Editing a nanobody against a surface-adhesin E family protein

An arginine on a loop marks this binding site, which also takes in strands and helices bearing aromatic and aliphatic side chains. The target is a surface-adhesin E family protein from the Burkholderia cepacia complex, and the binder is a nanobody. All structures and binding outcomes here are computed rather than measured.

Target sequence: MSLLSMACLAEGQELFQLSNSGQQQRYLDVDSVKRLEDEQVDFAIRQISSRGYRPATASERVAISATEYVVDCRRNRWKSVKIRYITDEGKDVGHADVPAPDRTWNDIAPGGELETVRNKLCATG

Starting nanobody: QVQLQESGGGLVQAGGSLRLSCAASERTSGFSGVGWFRQGPGKEREFAAAISVIDSSTYYADSVKGRFTISRDNDKNTVYLQMNSLKPDDTAVYYCAANSWFSHPLYDDPDLYDYWGQGTQVTVSS

This is the structural model for those sequences.
């Protein structure tokens, strides 16, 4: 377990692992979940990457991002909203809003990680 | 599933230009990024260029900076690679790739790209 993974998990945050490719780990941030009107749910996915990079809107090199999404449970669709860039110490060092033309609804593909998220967040059983 | 189709390859003289296109079967807003990789004769596949859908950042390998420009179509289904001042060393099969909407691209890491096209040949004669 890398020091990045331990730092990310040490703040009492509940995370649900979606994938681990060896180079990347992706988690649903359970504490980020907010129910919206019209059967929509807002949430963040945290991605931890084994290599760092520096995005144009971040002040330092990062290996962690948190991307905000909305799922429409009624229509089975998703969209992305914004991304935050985070150091291995957990500090926010930049962000980008998804441009308005790209904040469009996309169908949720079968078999993917977002189907897993929809099943977890939209179910009431 | 997402399908990517490259086009625009061909034979060109050194110093010439080509524009490659990558058409996606779904809107590119469903990706976090789109990249171009290339594989020359007898060489390993290498990164050329990428664009992030999320923050509009562009990234280039040092070997192509200043000569290649990556861009997106306003209708969001197509990504272009404009290649100027082409050299014989640019001869390669060029592959378009896209990450899933969750992934933030580590732009030069092919393991972050979930979908790949079949490739288009670019040949630069001296």
């Amino acid at each position: 377990m890398s020091l990045l993974s331990m730092a990310c998990l040490a703040e009492g945050q509940e995370l649900f692992q979606l994938s681990n490719s060896g180079q990347q780990q992706r988690y649903l941030d359970v504490d980020s979940v907010k129910r919206l009107e019209d059967e929509q749910v807002d949430f963040a996915i945290r991605q931890i990457s084994s290599r760092g990079y520096r995005p144009a809107t971040a002040s330092e090199r990062v290996a962690i991002s948190a991307t905000e999404y909305v799922v429409d449970c009624r229509r089975n669709r998703w969209k992305s909203v914004k991304i935050r860039y985070i150091t291995d110490e957990g500090k926010d060092v930049g962000h980008a809003d998804v441009p308005a033309p790209d904040r469009t609804w996309n169908d949720i593909a079968p078999g993917g990680e977002l189907e897993t998220v929809r099943n977890k967040l939209c179910a009431t059983g | 599933q997402v399908q990517l189709q490259e086009s625009g390859g061909g034979l060109v003289q050194a110093g010439g230009s080509l524009r490659l296109s990558c058409a996606a079967s779904e809107r590119t807003s469903g990706f976090s990024g789109v990249g171009w990789f290339r594989q020359g004769p007898g060489k390993e596949r290498e990164f050329a260029a990428a664009i992030s859908v999320i923050d509009s950042s562009t990234y280039y390998a040092d070997s192509v900076k200043g000569r290649f420009t990556i861009s997106r179509d306003n209708d969001k289904n197509t990504v272009y690679l404009q290649m100027n001042s082409l050299k014989p060393d640019d001869t390669a099969v060029y592959y378009c790739a896209a990450n899933s909407w969750f992934s933030h691209p580590l732009y030069d890491d092919p393991d972050l790209y979930d979908y790949w096209g079949q490739g288009t040949q670019v040949t630069v004669s001296s």

Numbering is sequential along each chain and follows no antibody scheme. The arginine is target R51. Edits always refer to the binder, whose binding loops are CDR1, CDR2 and CDR3. Each trial is compared with the parent, the best design so far.

Trial 1 makes D108N+D109Q in CDR3. Binder D108 forms a salt bridge with target R51, while D109 only grazes target Q23 and R51. The predicted effect on binding is strongly detrimental, and the parent stays. The variant cannot be placed reliably on the target. Both acids become neutral amides, so lost attraction to the arginine is a likely cause.

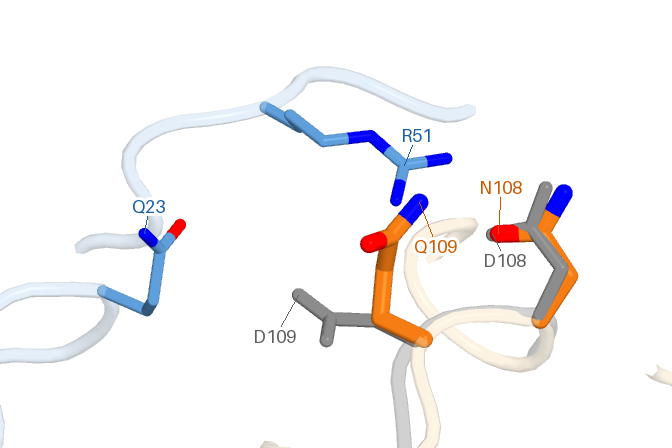
D108N+D109Q is laid onto the parent's pose near target Q23 and R51, with old side chains gray, new ones orange and target residues blue. Each close-up shows one of several predicted models, with close polar atoms joined by dashes; the text goes by what most predictions agree on, which may be fewer bonds.

Trial 2 makes W101P+D109E. Binder W101 lies against target I45, Y69, W78 and L114, its backbone hydrogen-bonded to Y69, and D109 hardly reaches target R51. Carrying these edits, the binder forms a stronger predicted interaction and becomes the parent. P101 keeps the backbone bond and the W78 contact, while E109 gains a salt bridge to R51. Glutamate's extra reach and proline's rigidity may both help, but their shares cannot be separated.

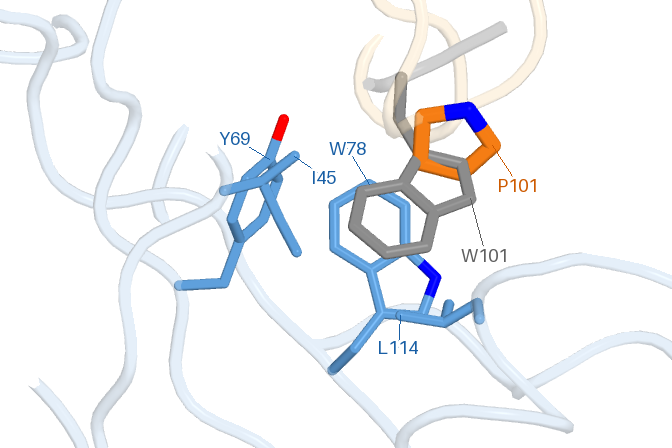
W101P is shown with target I45, Y69, W78 and L114.

Trial 3 makes F102L+P105G+L106Y+L112E in CDR3. Binder F102 occupies a largely hydrophobic patch including target L18, I45, Y69 and L114. P105 and L106 have no lasting contact, and L112 rests on target Q24. Predicted binding moves sharply upward, and all four edits are carried forward. L102 covers less of the same patch, G105 brushes the surface, and E112 hydrogen-bonds to Q24. Y106 lies along target Q23, Q24 and Y53 and bonds to the target backbone at S49, S50 and R51. That network plausibly contributes, perhaps helped by glycine's flexibility, though no edit is isolated.

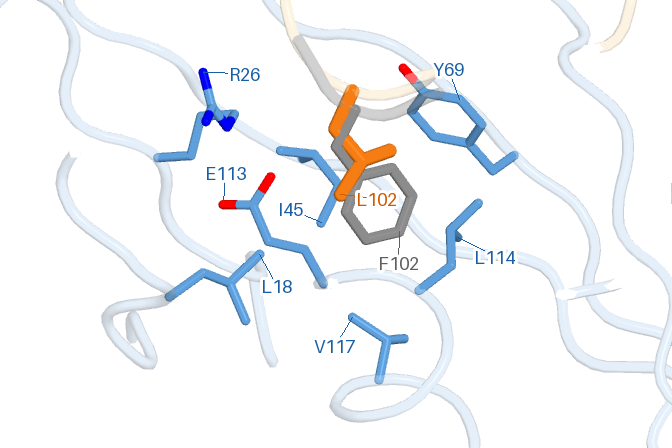
F102L is shown among target L18, I45, Y69, E113 and L114.

Trial 4 makes N99L+S103N in CDR3. Binder N99 has no regular partner, and S103 skims target Q24, R26 and Q47. Predicted affinity stands above that of the parent, so this variant replaces it. L99 still lacks a partner, but N103 hydrogen-bonds to Q24, R26 and Q47. A longer side chain that both donates and accepts hydrogen bonds probably suits this polar cluster, although L99 could act indirectly.

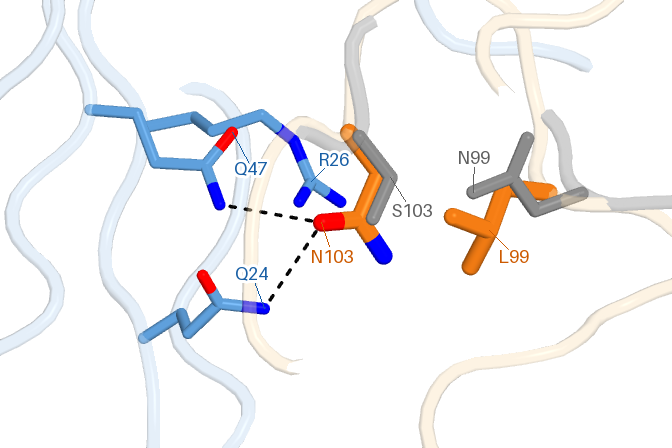
N99L+S103N is shown with target Q24, R26 and Q47.

Trial 5 makes V53P+Y59W+G105R+Y106F across CDR2 and CDR3. Binder V53, Y59 and G105 make only glancing contacts, whereas Y106 bonds to the target backbone at S50 and R51. As a result of the edits, predicted affinity decreases greatly, and the parent stays. No dependable pose emerges to explain why. Removing the tyrosine hydroxyl and crowding position 105 are both candidates.

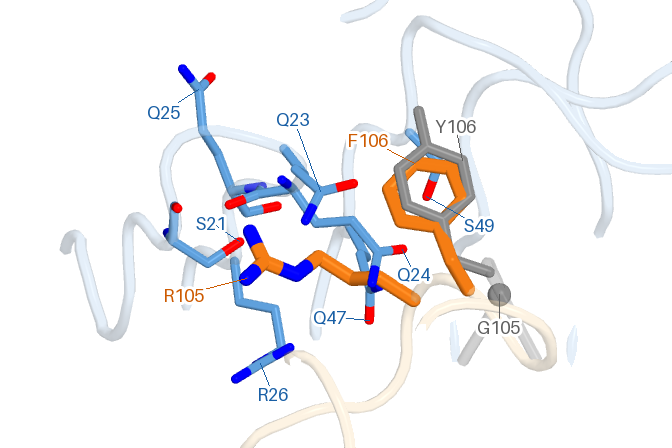
G105R+Y106F is laid onto the parent's pose near target Q23, Q24, Q47 and S49.

Trial 6 makes V34L+P110E, in CDR1 and CDR3, where neither old residue holds a target contact. The pair probably makes no real difference to modelled binding and is not kept. Neither new side chain engages the target, which may explain the tie, although binder I54 picks up target K82.

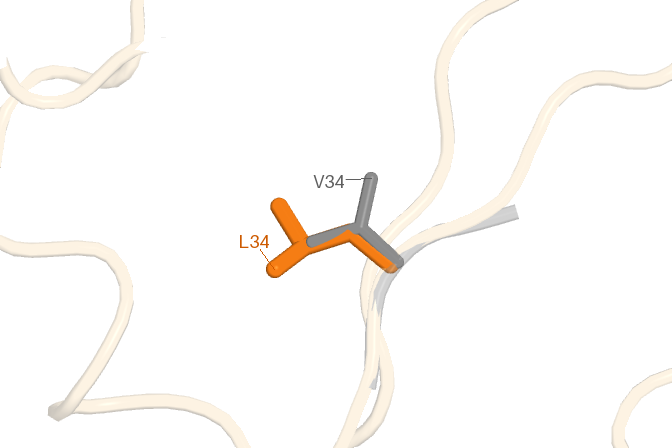
V34L is shown with no target residue near enough to draw.

Trial 7 makes S52G+D111E, in CDR2 and CDR3. Neither original residue consistently meets the target. The predicted effect is about neutral, and the parent stays. The replacements also find no steady partner, suggesting that lengthening an acid achieves little without a positive charge in reach.

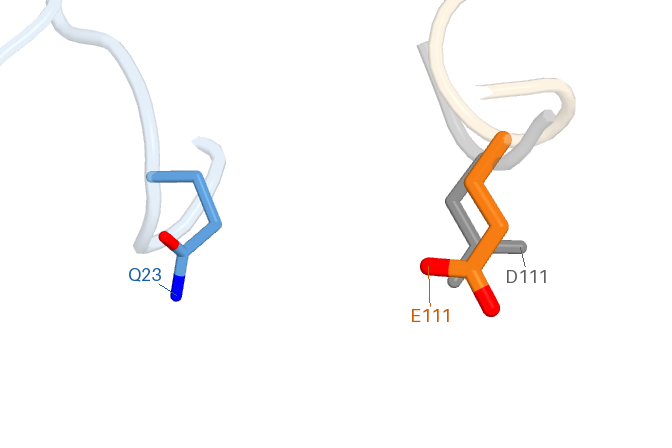
D111E is shown with target Q23.

Trial 8 makes I54S+D55F in CDR2. Binder I54 rests against target I83 and V98, and D55 hydrogen-bonds to target T57 and Y85. With these edits, the modelled interaction is weaker than the parent's, and they are dropped. S54 bonds to target S80 and F55 spreads over target K82, I83 and A96 through V98, but binder S57 loses target P55 and A56. The new packing apparently fails to repay the original contacts.

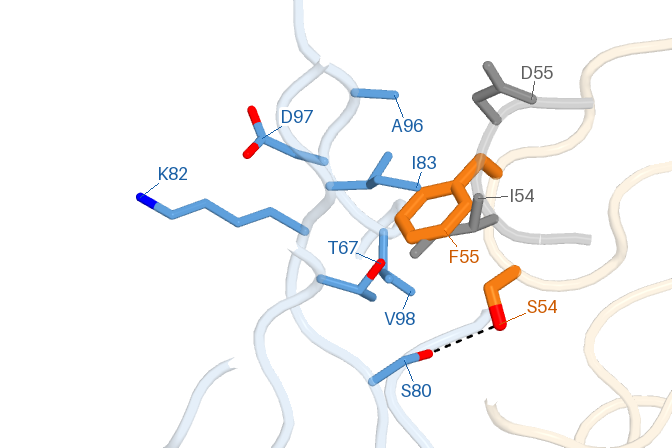
I54S+D55F is shown with target S80, K82, I83, A96 and V98.

Trial 9 makes S29R+G105M. Binder S29, in CDR1, touches target D102 and bonds to target N106, while G105 skirts target Q24, Q47 and Y53. Predicted binding moves steeply downward, so the parent stays. R29 scarcely reaches N106. M105 presses against a stretch including target Q47, S49 and Y53, and binder N103 loses its bond to Q24. Bulk at 105 may displace its neighbours, though the CDR1 loss could matter too.

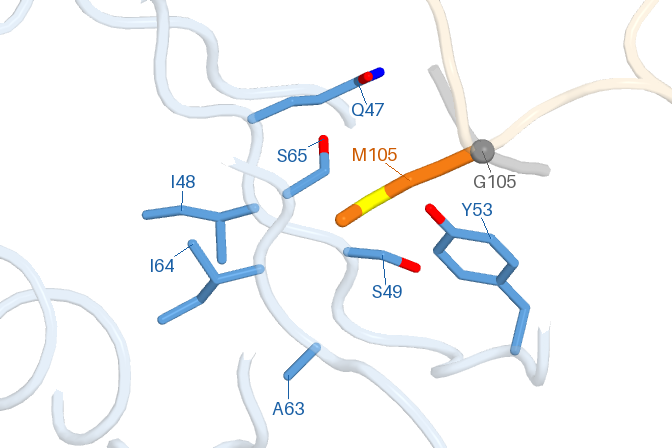
G105M is shown with target Q47, I48, S49, Y53, A63 and I64.

Trial 10 makes V34L+S100G. Binder V34 has no lasting contact, and S100, in CDR3, just brushes target E113. Computed affinity stands roughly level with that of the parent, which is retained. Neither new residue holds a contact, so the serine's light touch seems dispensable.

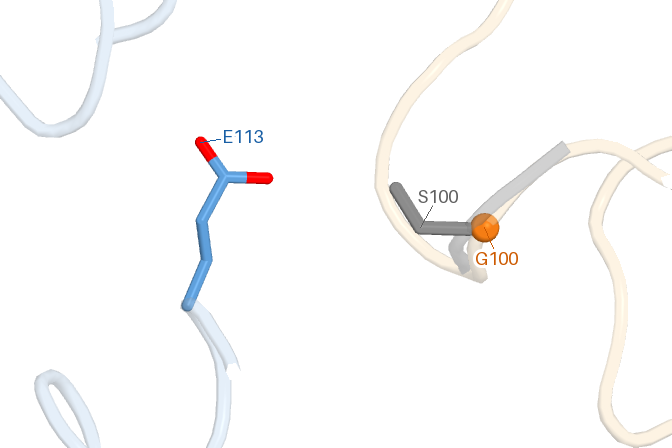
S100G is shown beside target E113.

Trial 11 makes D55M+P101M. Binder D55 bonds to target T57 and Y85, while P101 sits against target W78 and L114 with its backbone bonded to target Y69. Predicted affinity decreases greatly as a result, and the edits are discarded. M55 trades hydrogen bonds for packing against target P55, Y85 and A96, and binder S57 again loses its hold. M101 keeps Y69 and W78. Lost CDR2 bonds, a looser CDR3 or both may be responsible.

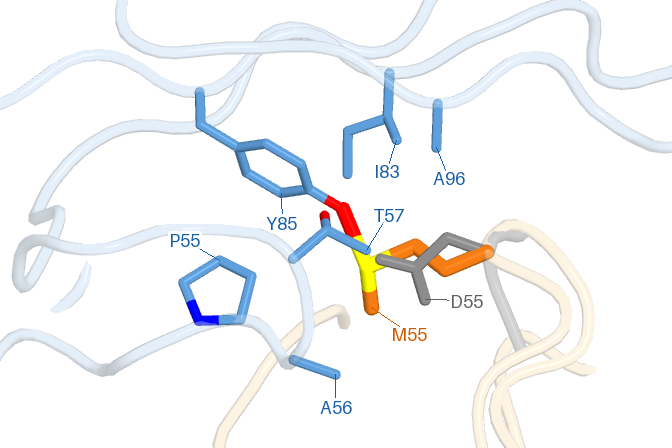
D55M is shown with target P55, T57, Y85 and A96.

Trial 12 makes S100G+P110E. Binder S100 grazes target E113, and P110 has no regular partner. This combination probably leaves predicted binding about the same, and the parent stays. Neither replacement engages the target, though binder H104 adds a backbone bond to target Y53. Both positions again look peripheral.

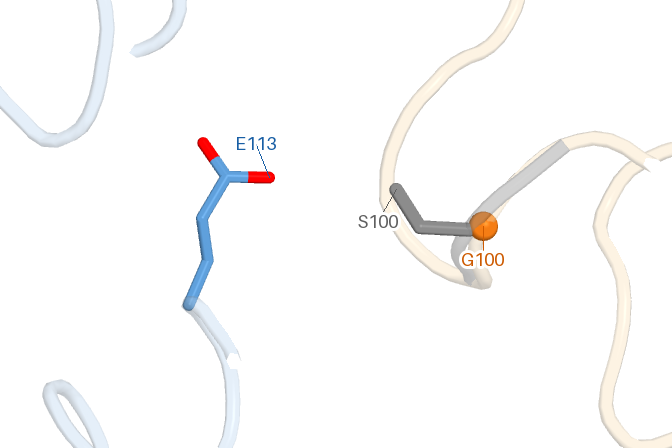
S100G is shown with target E113.

Trial 13 makes N103S+G105P, restoring two starting residues. Binder N103 bonds to target Q24, R26 and Q47, and G105 lightly touches target Q24, Q47 and Y53. The predicted effect is strongly detrimental, and neither edit is kept. S103 loses those hydrogen bonds, while P105 presses on the residues glycine only skimmed. This supports a role for N103, G105 or both in the earlier gains.

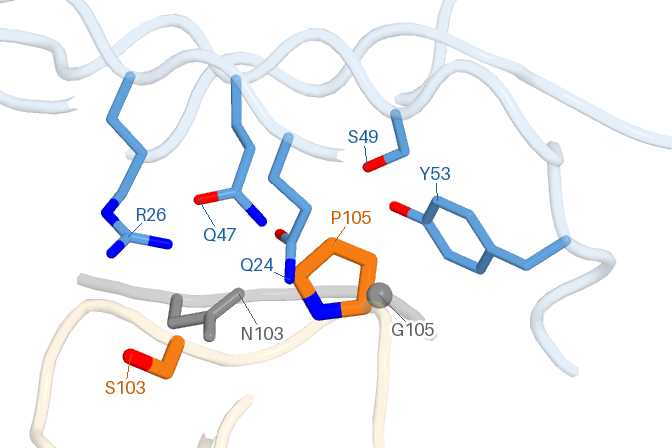
N103S+G105P is shown with target Q24, R26, Q47 and Y53.

Trial 14 makes G30Q+D55A+Y59F+Y106K across all three loops. Binder G30 and Y59 touch the target faintly, D55 bonds to target T57 and Y85, and Y106 grips the target's R51 loop. Carrying these edits, the binder forms a far weaker predicted interaction, and the parent stays. Q30 gains target W78, N106 and D107, but A55 and K106 retain only marginal contact and F59 has no steady partner. The lost aspartate and Y106 bonds probably outweigh the gain.

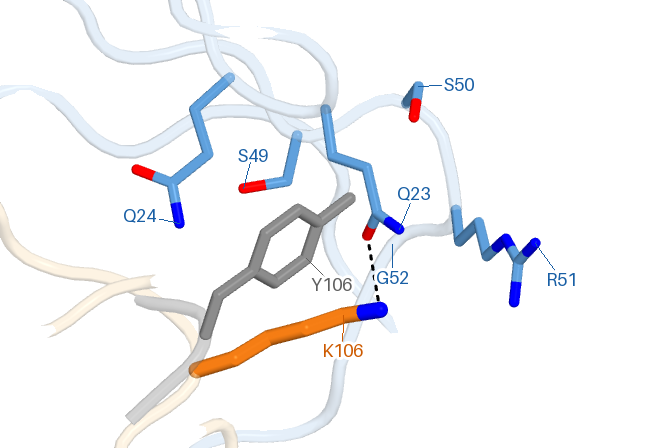
Y106K is shown with target Q23, Q24 and S49 through G52.

Trial 15 makes S57R+H104L. Binder S57, in CDR2, rests on target P55 and bonds to the backbone of target A56. Binder H104 lies against target T67 and I83 and bonds to target Y69. Modelled binding heads sharply downward, and the edits are dropped. R57 shifts to target T57, which binder D55 releases. L104 keeps only a backbone bond to target Q47, and binder P101 loses its bond to Y69. Either edit may therefore unsettle its neighbours.

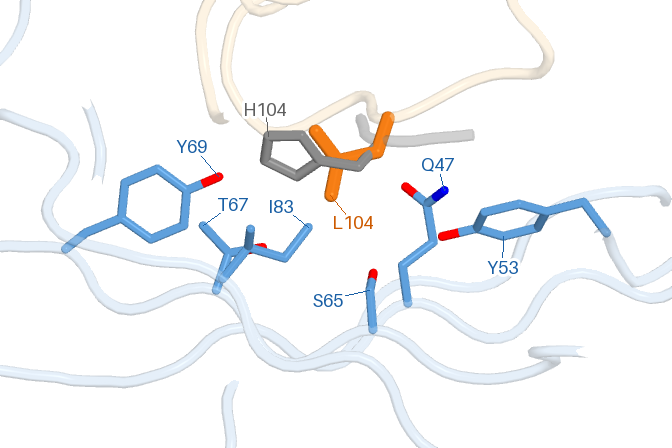
H104L is shown with target Q47, T67, Y69 and I83.

Trial 16 makes G30L+I54Q. Binder G30 brushes target W78 and N106, and I54 contacts target I83 and V98. Predicted affinity stands below that of the parent, which stays. L30 adds no firm contact, Q54 loses I83, and binder S29 loses its bond to N106. A polar amide probably suits the I83 patch less well than isoleucine, though L30 may also disturb CDR1.

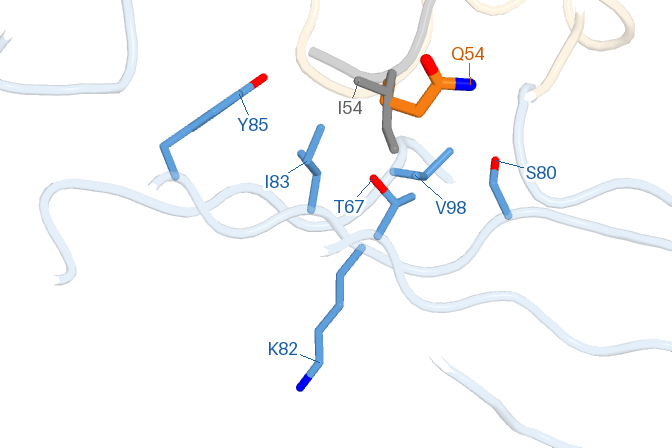
I54Q is shown with target K82, I83, Y85 and V98.

Trial 17 makes V53R+P101L. Binder V53 skims target P99 and D102, while P101 meets target Y69, W78 and L114. As a result of this pair, computed affinity decreases, and the parent is kept. R53 gains a salt bridge with D102, but binder S29 loses its contacts there and at target N106. L101 preserves the packing without the backbone bond to Y69. The new charge pair seemingly cannot offset these losses.

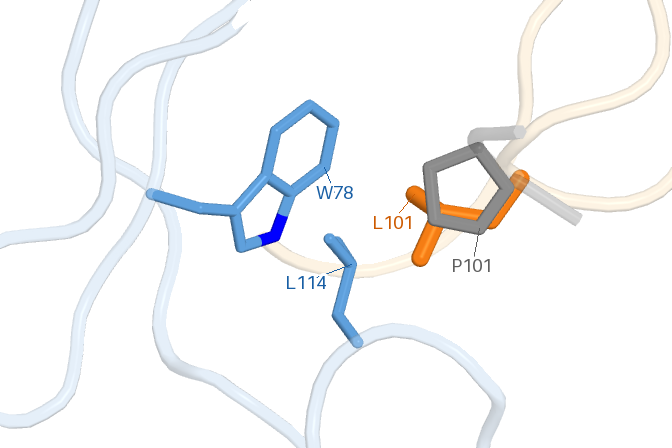
P101L is shown with target W78 and L114.

Trial 18 makes Y106H+D108L. Binder Y106 bonds to the backbone of target S50 and R51, and D108 pairs with the charge of R51. The edits probably impair modelled binding and are not kept. H106 still lies along the loop, but bonds to target Q24 and S49 instead, and L108 has no lasting contact. Losing the salt bridge, the backbone bonds or both is the likely cost.

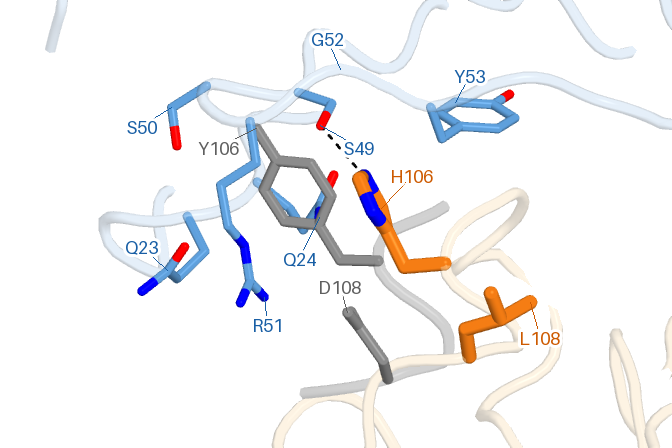
Y106H+D108L is shown with target Q24, S49, S50, R51 and Y53.

The best design overall comes from trial 4 and is predicted to bind far better than the start. It carries N99L+W101P+F102L+S103N+P105G+L106Y+D109E+L112E, all in CDR3.

Final nanobody: QVQLQESGGGLVQAGGSLRLSCAASERTSGFSGVGWFRQGPGKEREFAAAISVIDSSTYYADSVKGRFTISRDNDKNTVYLQMNSLKPDDTAVYYCAALSPLNHGYYDEPDEYDYWGQGTQVTVSS

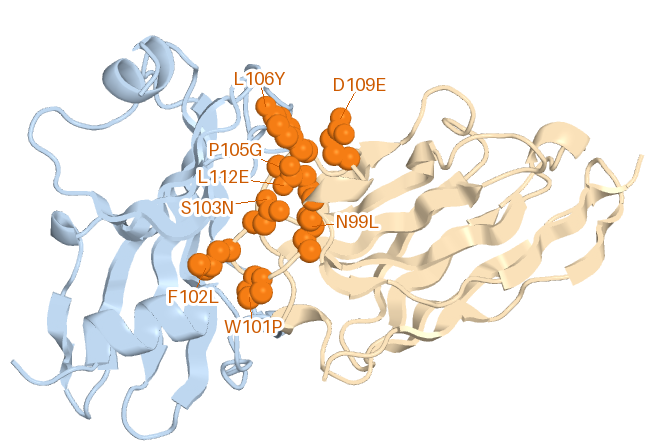
The final complex shows the target in pale blue and the binder in pale orange, with side chains that differ from the start as orange spheres.

The predictions favor a CDR3 that matches each patch it crosses, although edits always came in groups, so individual roles remain inferences. Around target R51, they favor acids at binder 108 and 109 and a tyrosine at 106 that can both pack and bond to the loop backbone. Target Q24, R26 and Q47 suit an asparagine at binder 103, with binder E112 also reaching Q24. The hydrophobic patch of target I45, Y69, W78 and L114 needs no large aromatic partner, since binder P101 and L102 serve it. Binder H104 adds a hydrogen bond to Y69, and glycine is the preferred residue at 105.

Outside CDR3, the predictions favor hydrophobic I54 against target I83 and V98, with short hydrogen-bonding side chains at binder 29, 55 and 57. Binder R27 and R72 also contact the target but are untested, while positions 34, 52, 100, 110 and 111 tolerate the edits tried. The predictions argue against neutralizing the acids facing target R51, adding bulk at binder 105, or exchanging well-placed hydrogen bonds for broader hydrophobic contact.